The target is Leucine rich repeat variant, from Enterobacterales.

Target sequence: MIHTIEEFVRLRNSNIPAEYMRAGVDEAPLLIWKELIEKKPDMRVWVARNKTIPKEIIVALSKDDNPIVRDAIAAKYPLDMDIYLSLSKDPDEGIRARLTYNKGLPISILKEMSESDPSDFVKSQAIDRYQQRIT

Starting antibody Fv, numbered sequentially along each chain: VH: EVQLVQSGAEVKKPGESLKISCKGSGYTFSSYAIGWVRQMPGKGLEWMGYIFIKKGETRYSEKFKVQVTISADKSISTAYLQWSSLKASDTAMYYCARINFFYGSPRLLVVWGQGTLVTVSS VL: DIVMTQTPLSLSVTPGQPASISCRSSQSVEDEYGYNLLHWYLQKPGQSPQLLIYEADDQYSGVPDRFSGSGSGTDFTLKISRVEAEDVGVYYCMQSIQSVGTFGQGTKVEIK

The predicted pose of the binder on its target:
């Protein structure tokens, strides 16, 4: 559906809701996603928020230097186990906090966060989520 | 377990003062904000305001800004909603709720108290 | 203040059938990071409200998959793919892009 990086940028930057929604839900060839993340760093967060991006792109963006990009990945589910593990150890407590709300987070990782996360805020939130899921 | 337990129902007369409470347990109270929500009889939900517990900072809906005071006592993990002079129109159910934050700061009302019914009649 | 308008205000549904509730905001509720700060709550009879959907389309933990949210900007929809007896209550949308957010007026869902 999206065939060029310029088309993605136009859709995302549109003031028309139907158009910027397409940036979030339309598919694109893998090469287009790769070119976007390489050549358009400012678009990485919007690539991360697209619901159709393939696993290779999710893996790459989960390691992005920008915490807002990694946060957008933390909001997705389901994720592969290794991505859940990596995000549960992310240095940014905001990302770890979002992960505790992730519907697909393995209960074993949630339990570990509830017991040992270095942030009192994240730990408290993980305790809530763990207790809810085991009842 | 995470809980918010509110003080019991109140029957008051117009002009009287009132302070109702919301006690948090099972979590680090000072790490969160507590919001207050009004529900008039047969009506919908109205978010009145909240307090950031750690810093004691409050935010109010413009509608409620001069009508109520929101406060907290961190030492006993308790937030308060109070009126200096009640009116019959203050008759409602009042809920407290713990506010959760993410990146993007979506002030979500996640854990709710059981509600405190306040009846103000002459 | 952002006004949140729900339609319909009341809905009677045959068990097992789908239901759809619309929420429209007077201004965009999309933040600078692209999150739609629009949330859905259910208040069952005699109970406190409970969170169902946050940020337009993310299910809260423990919420059945039959509940889904969609929309962006100003127009949002909550869908129940197959209504069950336990889904009875009042559904509210709420925006949190303002410092103190606002609720819609509520949609009462009943089983007929």
């Amino acid at each position: 559906m999206i065939h060029t990086i310029e088309e993605f940028v136009r859709l995302r930057n549109s003031n028309i809701p139907a158009e910027y929604m397409r940036a979030g839900v339309d598919e694109a060839p893998l090469l287009i996603w790769k070119e976007l993340i390489e050549k358009k760093p400012d678009m990485r967060v919007w690539v991360a928020r697209n619901k159709t991006i393939p696993k290779e792109i999710i893996v790459a963006l989960s390691k992005d230097d920008n915490p807002i990009v990694r946060d957008a990945i933390a909001a997705k589910y389901p994720l592969d186990m290794d991505i859940y593990l990596s995000l549960s150890k992310d240095p940014d407590e905001g990302i770890r906090a979002r992960l505790t709300y992730n519907k697909g987070l393995p209960i074993s990782i949630l339990k570990e966060m509830s017991e040992s996360d270095p942030s009192d805020f994240v730990k408290s939130q993980a305790i809530d989520r763990y207790q809810q899921r085991i009842t | 377990e995470v809980q918010l337990v509110q003080s019991g129902a109140e029957v008051k007369k117009p002009g009287e003062s009132l302070k109702i409470s919301c006690k948090g347990s099972g979590y680090t109270f000072s790490s969160y904000a507590i919001g207050w929500v009004r529900q008039m009889p047969g009506k919908g939900l109205e978010w009145m305001g909240y307090i950031f517990i750690k810093k004691g900072e409050t935010r109010y809906s413009e509608k409620f800004k001069v009508q109520v005071t929101i406060s907290a006592d961190k030492s006993i993990s308790t937030a308060y909603l109070q009126w200096s002079s009640l009116k019959a129109s203050d008759t409602a159910m009042y809920y407290c709720a713990r506010i959760n934050f993410f990146y993007g700061s979506p002030r979500l009302l996640v854990v709710w108290g059981q509600g405190t019914l306040v009846t103000v009649s002459s | 203040d952002i006004v949140m308008t729900q339609t319909p205000l009341s809905l009677s549904v045959t068990p097992g059938q789908p239901a759809s509730i619309s929420c429209r905001s007077s201004q965009s509720v999309e933040d600078e990071y692209g999150y739609n700060l629009l949330h859905w709550y259910l208040q069952k009879p005699g109970q406190s409200p409970q969170l169902l959907i946050y940020e337009a389309d993310d299910q809260y933990s423990g919420v059945p998959d039959r509940f889904s949210g969609s929309g962006s900007g100003t127009d949002f929809t909550l869908k129940i793919s197959r209504v069950e007896a336990e889904d009875v209550g009042v559904y509210y949308c709420m925006q949190s892009i303002q410092s103190v957010g606002t609720f819609g007026q509520g949609t009462k869902v009943e089983i007929k």

All structures and binding effects described here are computed predictions rather than measurements.

## Design 1: light-chain E32V

Light-chain E32, in CDR-L1, only grazes target W46. What happens when hydrophobic valine replaces this acid?

Prediction: Binding is essentially unchanged. Valine also just brushes W46, so neither side chain seems to contribute much. The starting design is kept.

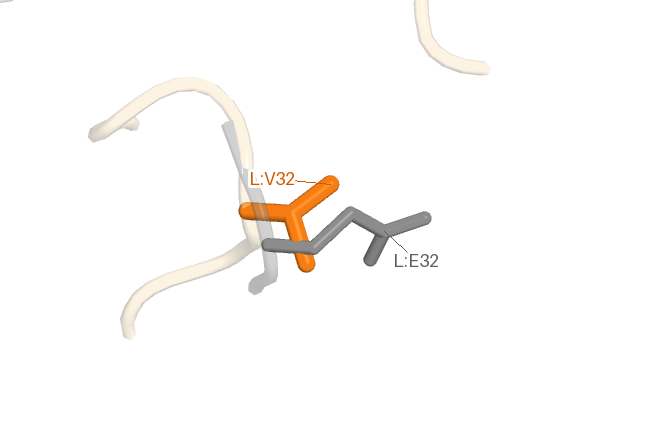
Light-chain E32V, with the old side chain gray and the new one orange; target residues, blue in close-ups, are too distant to appear here. The close-ups each come from a single predicted structure, whose polar contacts are dashed; the discussion ignores those that don't recur across predictions.

## Design 2: light-chain Y35I

Light-chain Y35, in CDR-L1, rests against target R49 and R98 and hydrogen-bonds to target D71. Can isoleucine stand in?

Prediction: The mutation is predicted to weaken binding, so tyrosine stays. The variant cannot be placed reliably on the target, but isoleucine lacks both the hydroxyl and the flat ring that suits arginine neighbours, a plausible reason for the loss.

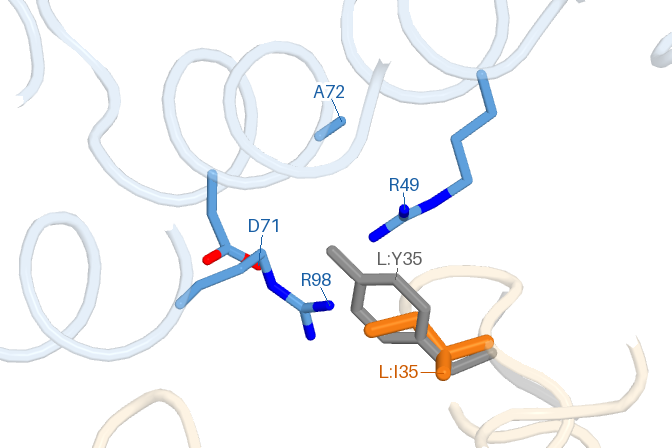
Light-chain Y35I with target R49, D71, A72 and R98.

## Design 3: heavy-chain Y32F

Heavy-chain Y32, in CDR-H1, lies against target F121 and S124 and hydrogen-bonds to the target backbone at F121 and Q125. What does removing its hydroxyl do?

Prediction: This is a predicted gain, and Y32F is carried forward. Phenylalanine packs against F121, S124 and Q125. Backbone groups in a helix generally have hydrogen-bond partners already, so burying a hydroxyl here may cost more than it returns.

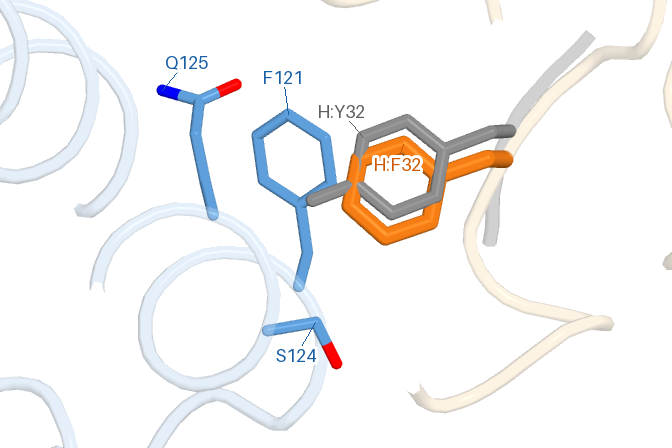
Heavy-chain Y32F with target F121, S124 and Q125.

## Design 4: heavy-chain G26Y

Heavy-chain G26, in CDR-H1, makes only glancing contact with target I127. How does a large aromatic side chain fare here?

Prediction: The design is about level with the best design so far, and glycine stays. Tyrosine finds no lasting partner. Elsewhere, heavy-chain Y103 trades contacts with target G94 and R98 for a hydrogen bond to the target P67 backbone, and heavy-chain R107 comes close to the like-charged target R98.

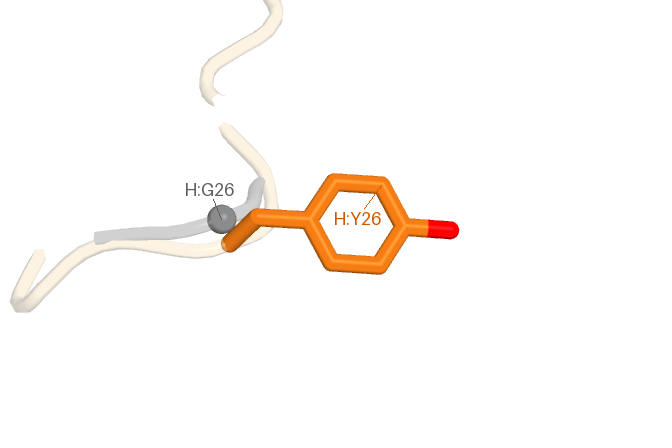
Heavy-chain G26Y, with no target residue near enough to draw.

## Design 5: heavy-chain F101G

Heavy-chain F101, in CDR-H3, skims target A97, F121 and Q125. What follows from removing its whole side chain?

Prediction: The design is predicted to bind more tightly, and F101G joins Y32F. The glycine backbone hydrogen-bonds to target Q125, although heavy-chain T28, S31 and Y103 each lose a contact. Shedding a little-used ring and gaining flexibility may let the loop settle against the helix.

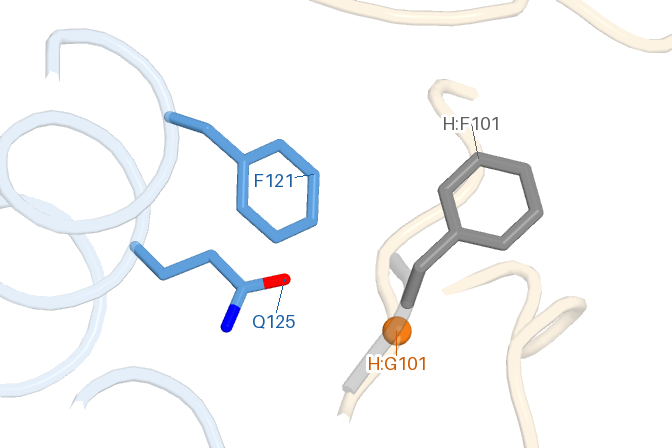
Heavy-chain F101G with target F121 and Q125.

## Design 6: heavy-chain N100D

Heavy-chain N100, in CDR-H3, hydrogen-bonds to target Y101. What is the effect of aspartate, similar in shape but negatively charged?

Prediction: N100D is predicted to improve binding and is carried forward too. Aspartate keeps the hydrogen bond and packs against target Y101 and Q125. Heavy-chain Y27 and T28 gain contacts with target S124, and heavy-chain S31 with target F121. This closer fit apparently outweighs the nearby negative charge of target D128 and a lost salt bridge between light-chain E30 and target R12.

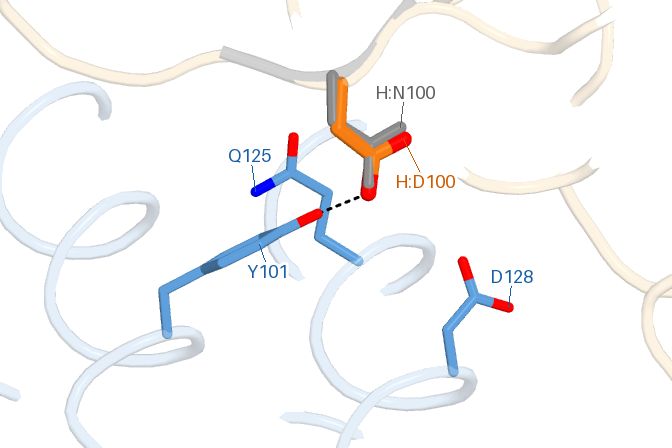
Heavy-chain N100D with target Y101, Q125 and D128.

## Design 7: heavy-chain Y27I

Heavy-chain Y27, in CDR-H1, now leans on target S124. How does a branched aliphatic side chain compare?

Prediction: The variant is a poorer predicted binder and is set aside. Isoleucine makes no consistent target contact. Neighbouring heavy-chain T28 loses its packing against target D120 and its backbone hydrogen bond to S124, though it gains other contacts with S124. The ring may help position this loop.

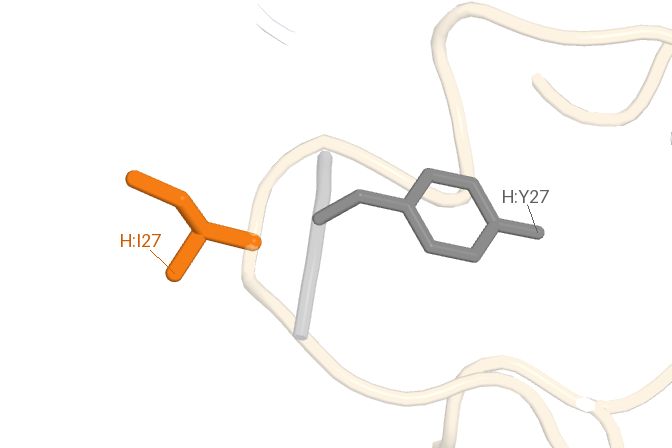
Heavy-chain Y27I, with the old binder overlaid on the new pose and no target residue near enough to draw.

## Design 8: heavy-chain R107T

Heavy-chain R107, in CDR-H3, has no persistent contact with the target. Does changing it to threonine matter?

Prediction: The result is a large predicted loss, so arginine stays. Threonine has no stable target contact either, but the binding pose shifts: heavy-chain V2 leaves target D128, and heavy-chain Y27 and T28 lose contacts with target S124. Arginine probably supports the shape of the binding surface from within the antibody.

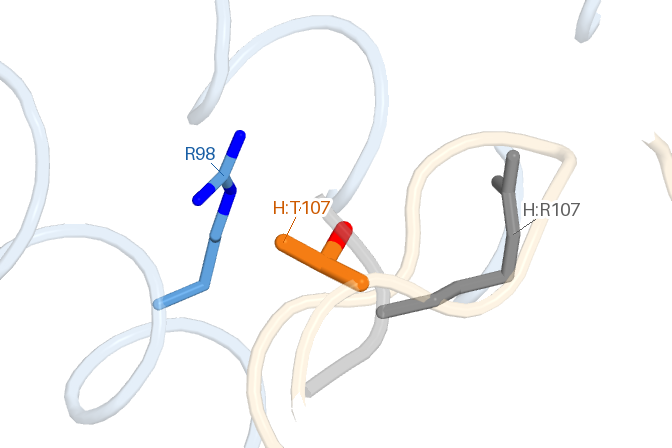
Heavy-chain R107T with target R98, the old binder overlaid on the new pose.

## Design 9: heavy-chain Y103L

Heavy-chain Y103, in CDR-H3, sits against target P67, I68, D71, D92 and G94, while its backbone hydrogen-bonds to target G94 and R98. What does leucine do here?

Prediction: Binding holds about steady, and the mutation is not adopted. Leucine keeps both backbone bonds and most of the packing, exchanging target D92 for I95. Hydrophobic bulk and backbone placement seem to matter more than aromaticity.

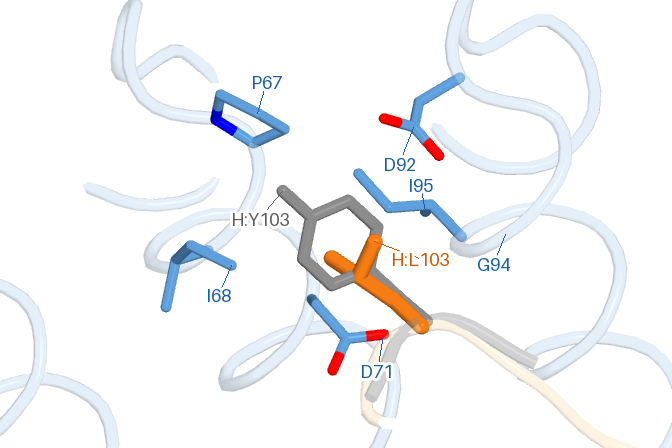
Heavy-chain Y103L with target P67, I68, D71, D92, G94 and I95.

## Design 10: light-chain S61Y

Light-chain S61, in CDR-L2, scarcely reaches target R129 and Q132. What comes of giving it tyrosine's longer reach?

Prediction: There is no clear change in binding, so serine stays. Tyrosine packs against target Q132 and R133, but contact with these flexible polar side chains may be worth little.

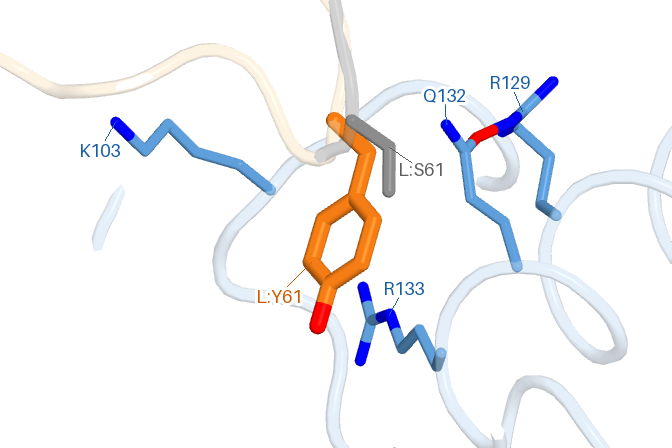
Light-chain S61Y with target K103, R129, Q132 and R133.

## Design 11: heavy-chain D100Y

Heavy-chain D100 hydrogen-bonds to target Y101 and packs against Y101 and Q125, close to the like-charged target D128. Is an uncharged tyrosine preferable?

Prediction: D100Y is predicted to impair binding severely and is dropped. Tyrosine keeps the packing but not the hydrogen bond, and heavy-chain Y103 loses its backbone bond to target G94. Contacts gained elsewhere, with target D92, R12 and Y77, do not compensate. The site seems to suit a compact polar residue.

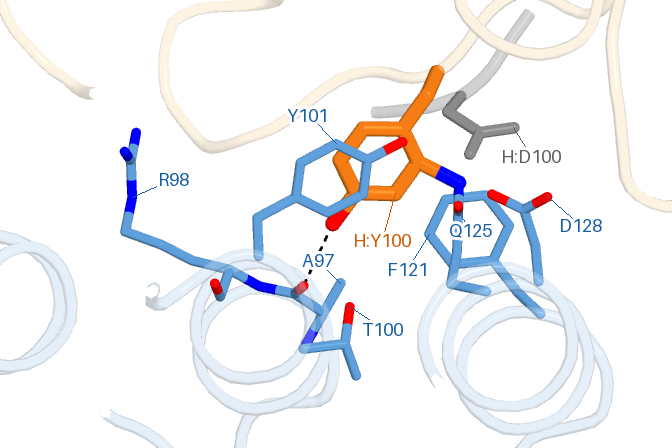
Heavy-chain D100Y with target A97, R98, T100, Y101, F121, Q125 and D128.

## Design 12: heavy-chain R98S

Heavy-chain R98, in CDR-H3, forms a salt bridge with target D128 in the starting design, but only brushes target S124, Q125 and D128 in the best design so far. Will serine serve?

Prediction: The variant is predicted to bind far more weakly and is not kept. Its pose is too uncertain for contacts to explain the loss. Arginine's length or charge may support the base of the loop.

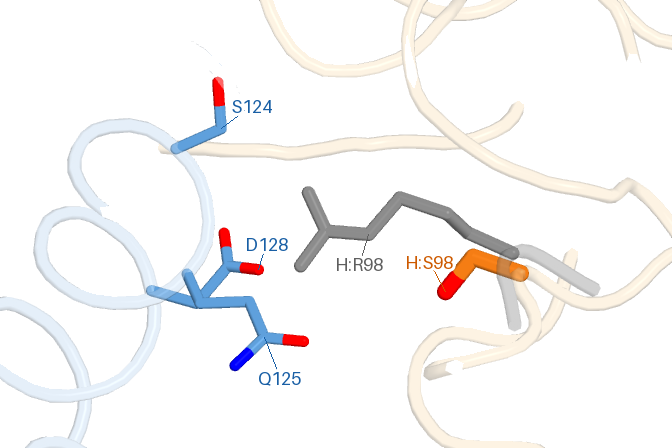
Heavy-chain R98S, overlaid on the earlier design's pose, with target S124, Q125 and D128.

## Design 13: heavy-chain R98K

The same arginine, lightly touching target S124, Q125 and D128, now becomes lysine. Is keeping the positive charge enough?

Prediction: This is a predicted loss, though smaller than with serine, and arginine stays. Lysine holds no lasting target contact, while heavy-chain T28 gains a hydrogen bond to target S124 and light-chain E30 a salt bridge to target R12. A long cation may fill part of the role, with the rest depending on arginine's guanidinium group.

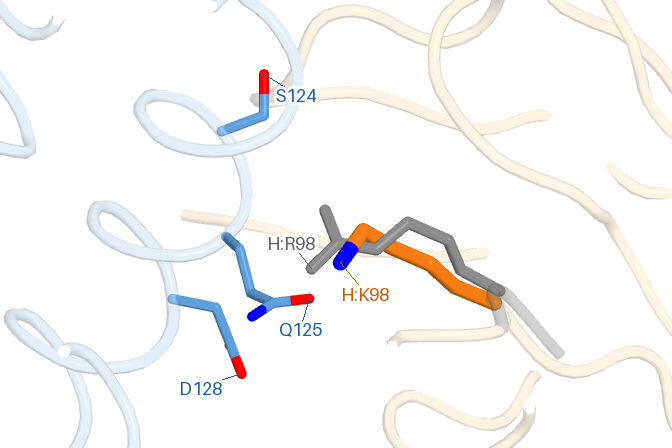
Heavy-chain R98K with target S124, Q125 and D128.

## Design 14: heavy-chain S31R

Heavy-chain S31, in CDR-H1, rests on target F121. How does a long, positive side chain affect binding?

Prediction: The effect is roughly neutral, and serine is retained. Arginine keeps the F121 contact and adds a salt bridge to target E93, whose benefit may be offset by displacing water and restraining a flexible side chain.

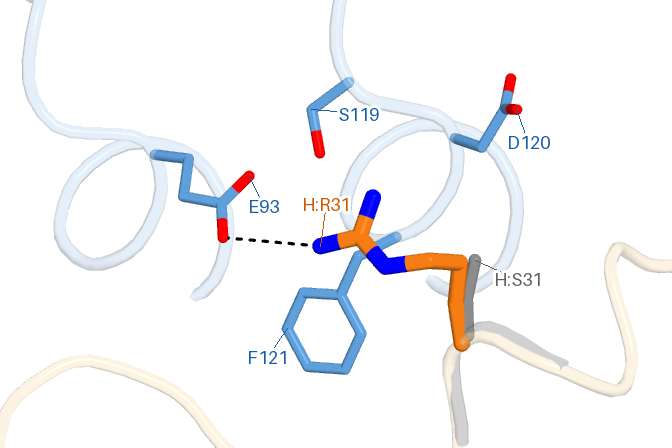
Heavy-chain S31R with target E93, S119, D120 and F121.

## Design 15: light-chain Y33N

Light-chain Y33, in CDR-L1, touches target I68 and hydrogen-bonds through its backbone to target R49. What if it shrinks to asparagine?

Prediction: Binding stays much the same, and the mutation is not carried forward. Asparagine still meets I68 but loses the R49 bond, suggesting that neither the ring nor that bond is essential.

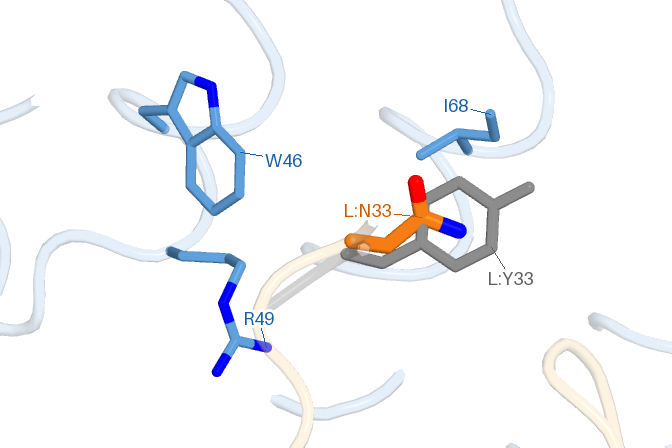
Light-chain Y33N with target W46, R49 and I68.

## Design 16: light-chain D57G

Light-chain D57, in CDR-L2, forms a salt bridge with target K51. What happens with glycine in its place?

Prediction: The variant is comparable to the best design so far, which is kept. Glycine has no steady partner on the target. The lost bridge may be worth little because water competes for both charges.

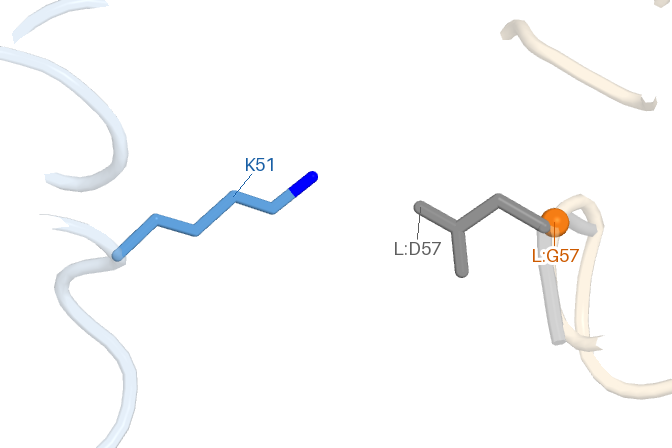
Light-chain D57G with target K51.

## Design 17: light-chain S61E

Light-chain S61 makes only faint contact with target R129 and Q132. Does a negative charge make a difference here?

Prediction: Binding is about the same, so serine remains. Glutamate packs against target R129, Q132 and R133 and forms a salt bridge with R133, while light-chain Y60 gains a hydrogen bond to target D128. As with tyrosine, extra contacts here seem to add little.

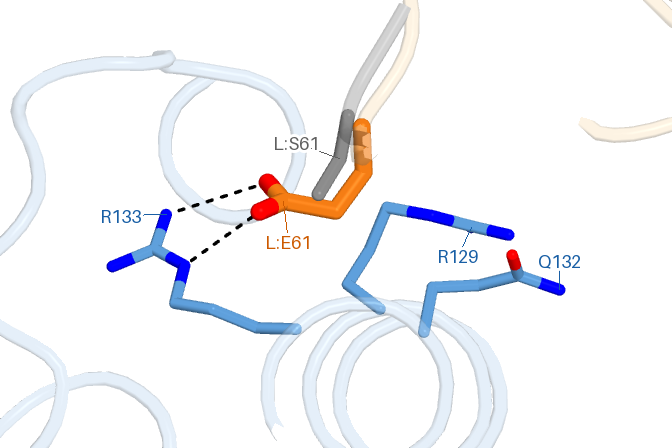
Light-chain S61E with target R129, Q132 and R133.

## What this target wants

The best design overall is Design 6, heavy-chain Y32F/N100D/F101G, a far better predicted binder than the starting design.

Final sequence: VH: EVQLVQSGAEVKKPGESLKISCKGSGYTFSSFAIGWVRQMPGKGLEWMGYIFIKKGETRYSEKFKVQVTISADKSISTAYLQWSSLKASDTAMYYCARIDGFYGSPRLLVVWGQGTLVTVSS VL: DIVMTQTPLSLSVTPGQPASISCRSSQSVEDEYGYNLLHWYLQKPGQSPQLLIYEADDQYSGVPDRFSGSGSGTDFTLKISRVEAEDVGVYYCMQSIQSVGTFGQGTKVEIK

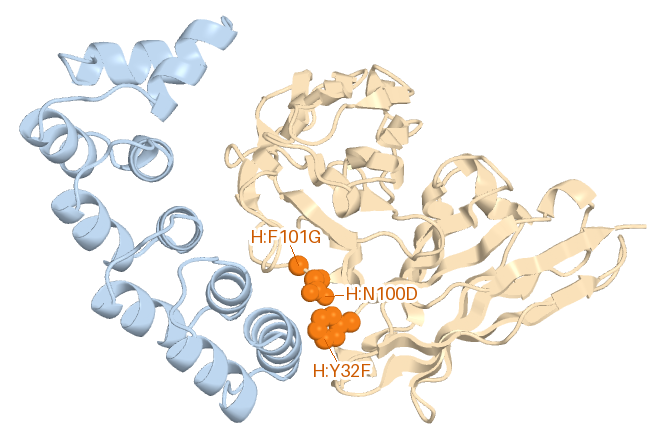
The whole final complex, with the target pale blue, the binder pale orange and side chains that differ from the start as orange spheres.

The predictions favor a close fit around target Y101, F121, S124 and Q125. On the heavy chain, that means phenylalanine at 32, a compact hydrogen-bonding aspartate at 100, glycine at 101 and tyrosine at 27. They also favor light-chain Y35 against target R49, D71 and R98. Heavy-chain 103 covers the patch around target I68 and G94 about equally well as tyrosine or leucine. Heavy-chain F102 and light-chain Y54 and Y60 surround target Y101, and light-chain E55 pairs with target R98, although no mutation tests these positions.

The predictions argue against a bulky ring at heavy-chain 100, isoleucine at heavy-chain 27 or light-chain 35, and replacing heavy-chain R98 or R107, which matter despite little direct contact. Adding salt bridges at heavy-chain 31 or light-chain 61, or removing the one at light-chain 57, leaves predicted binding about the same.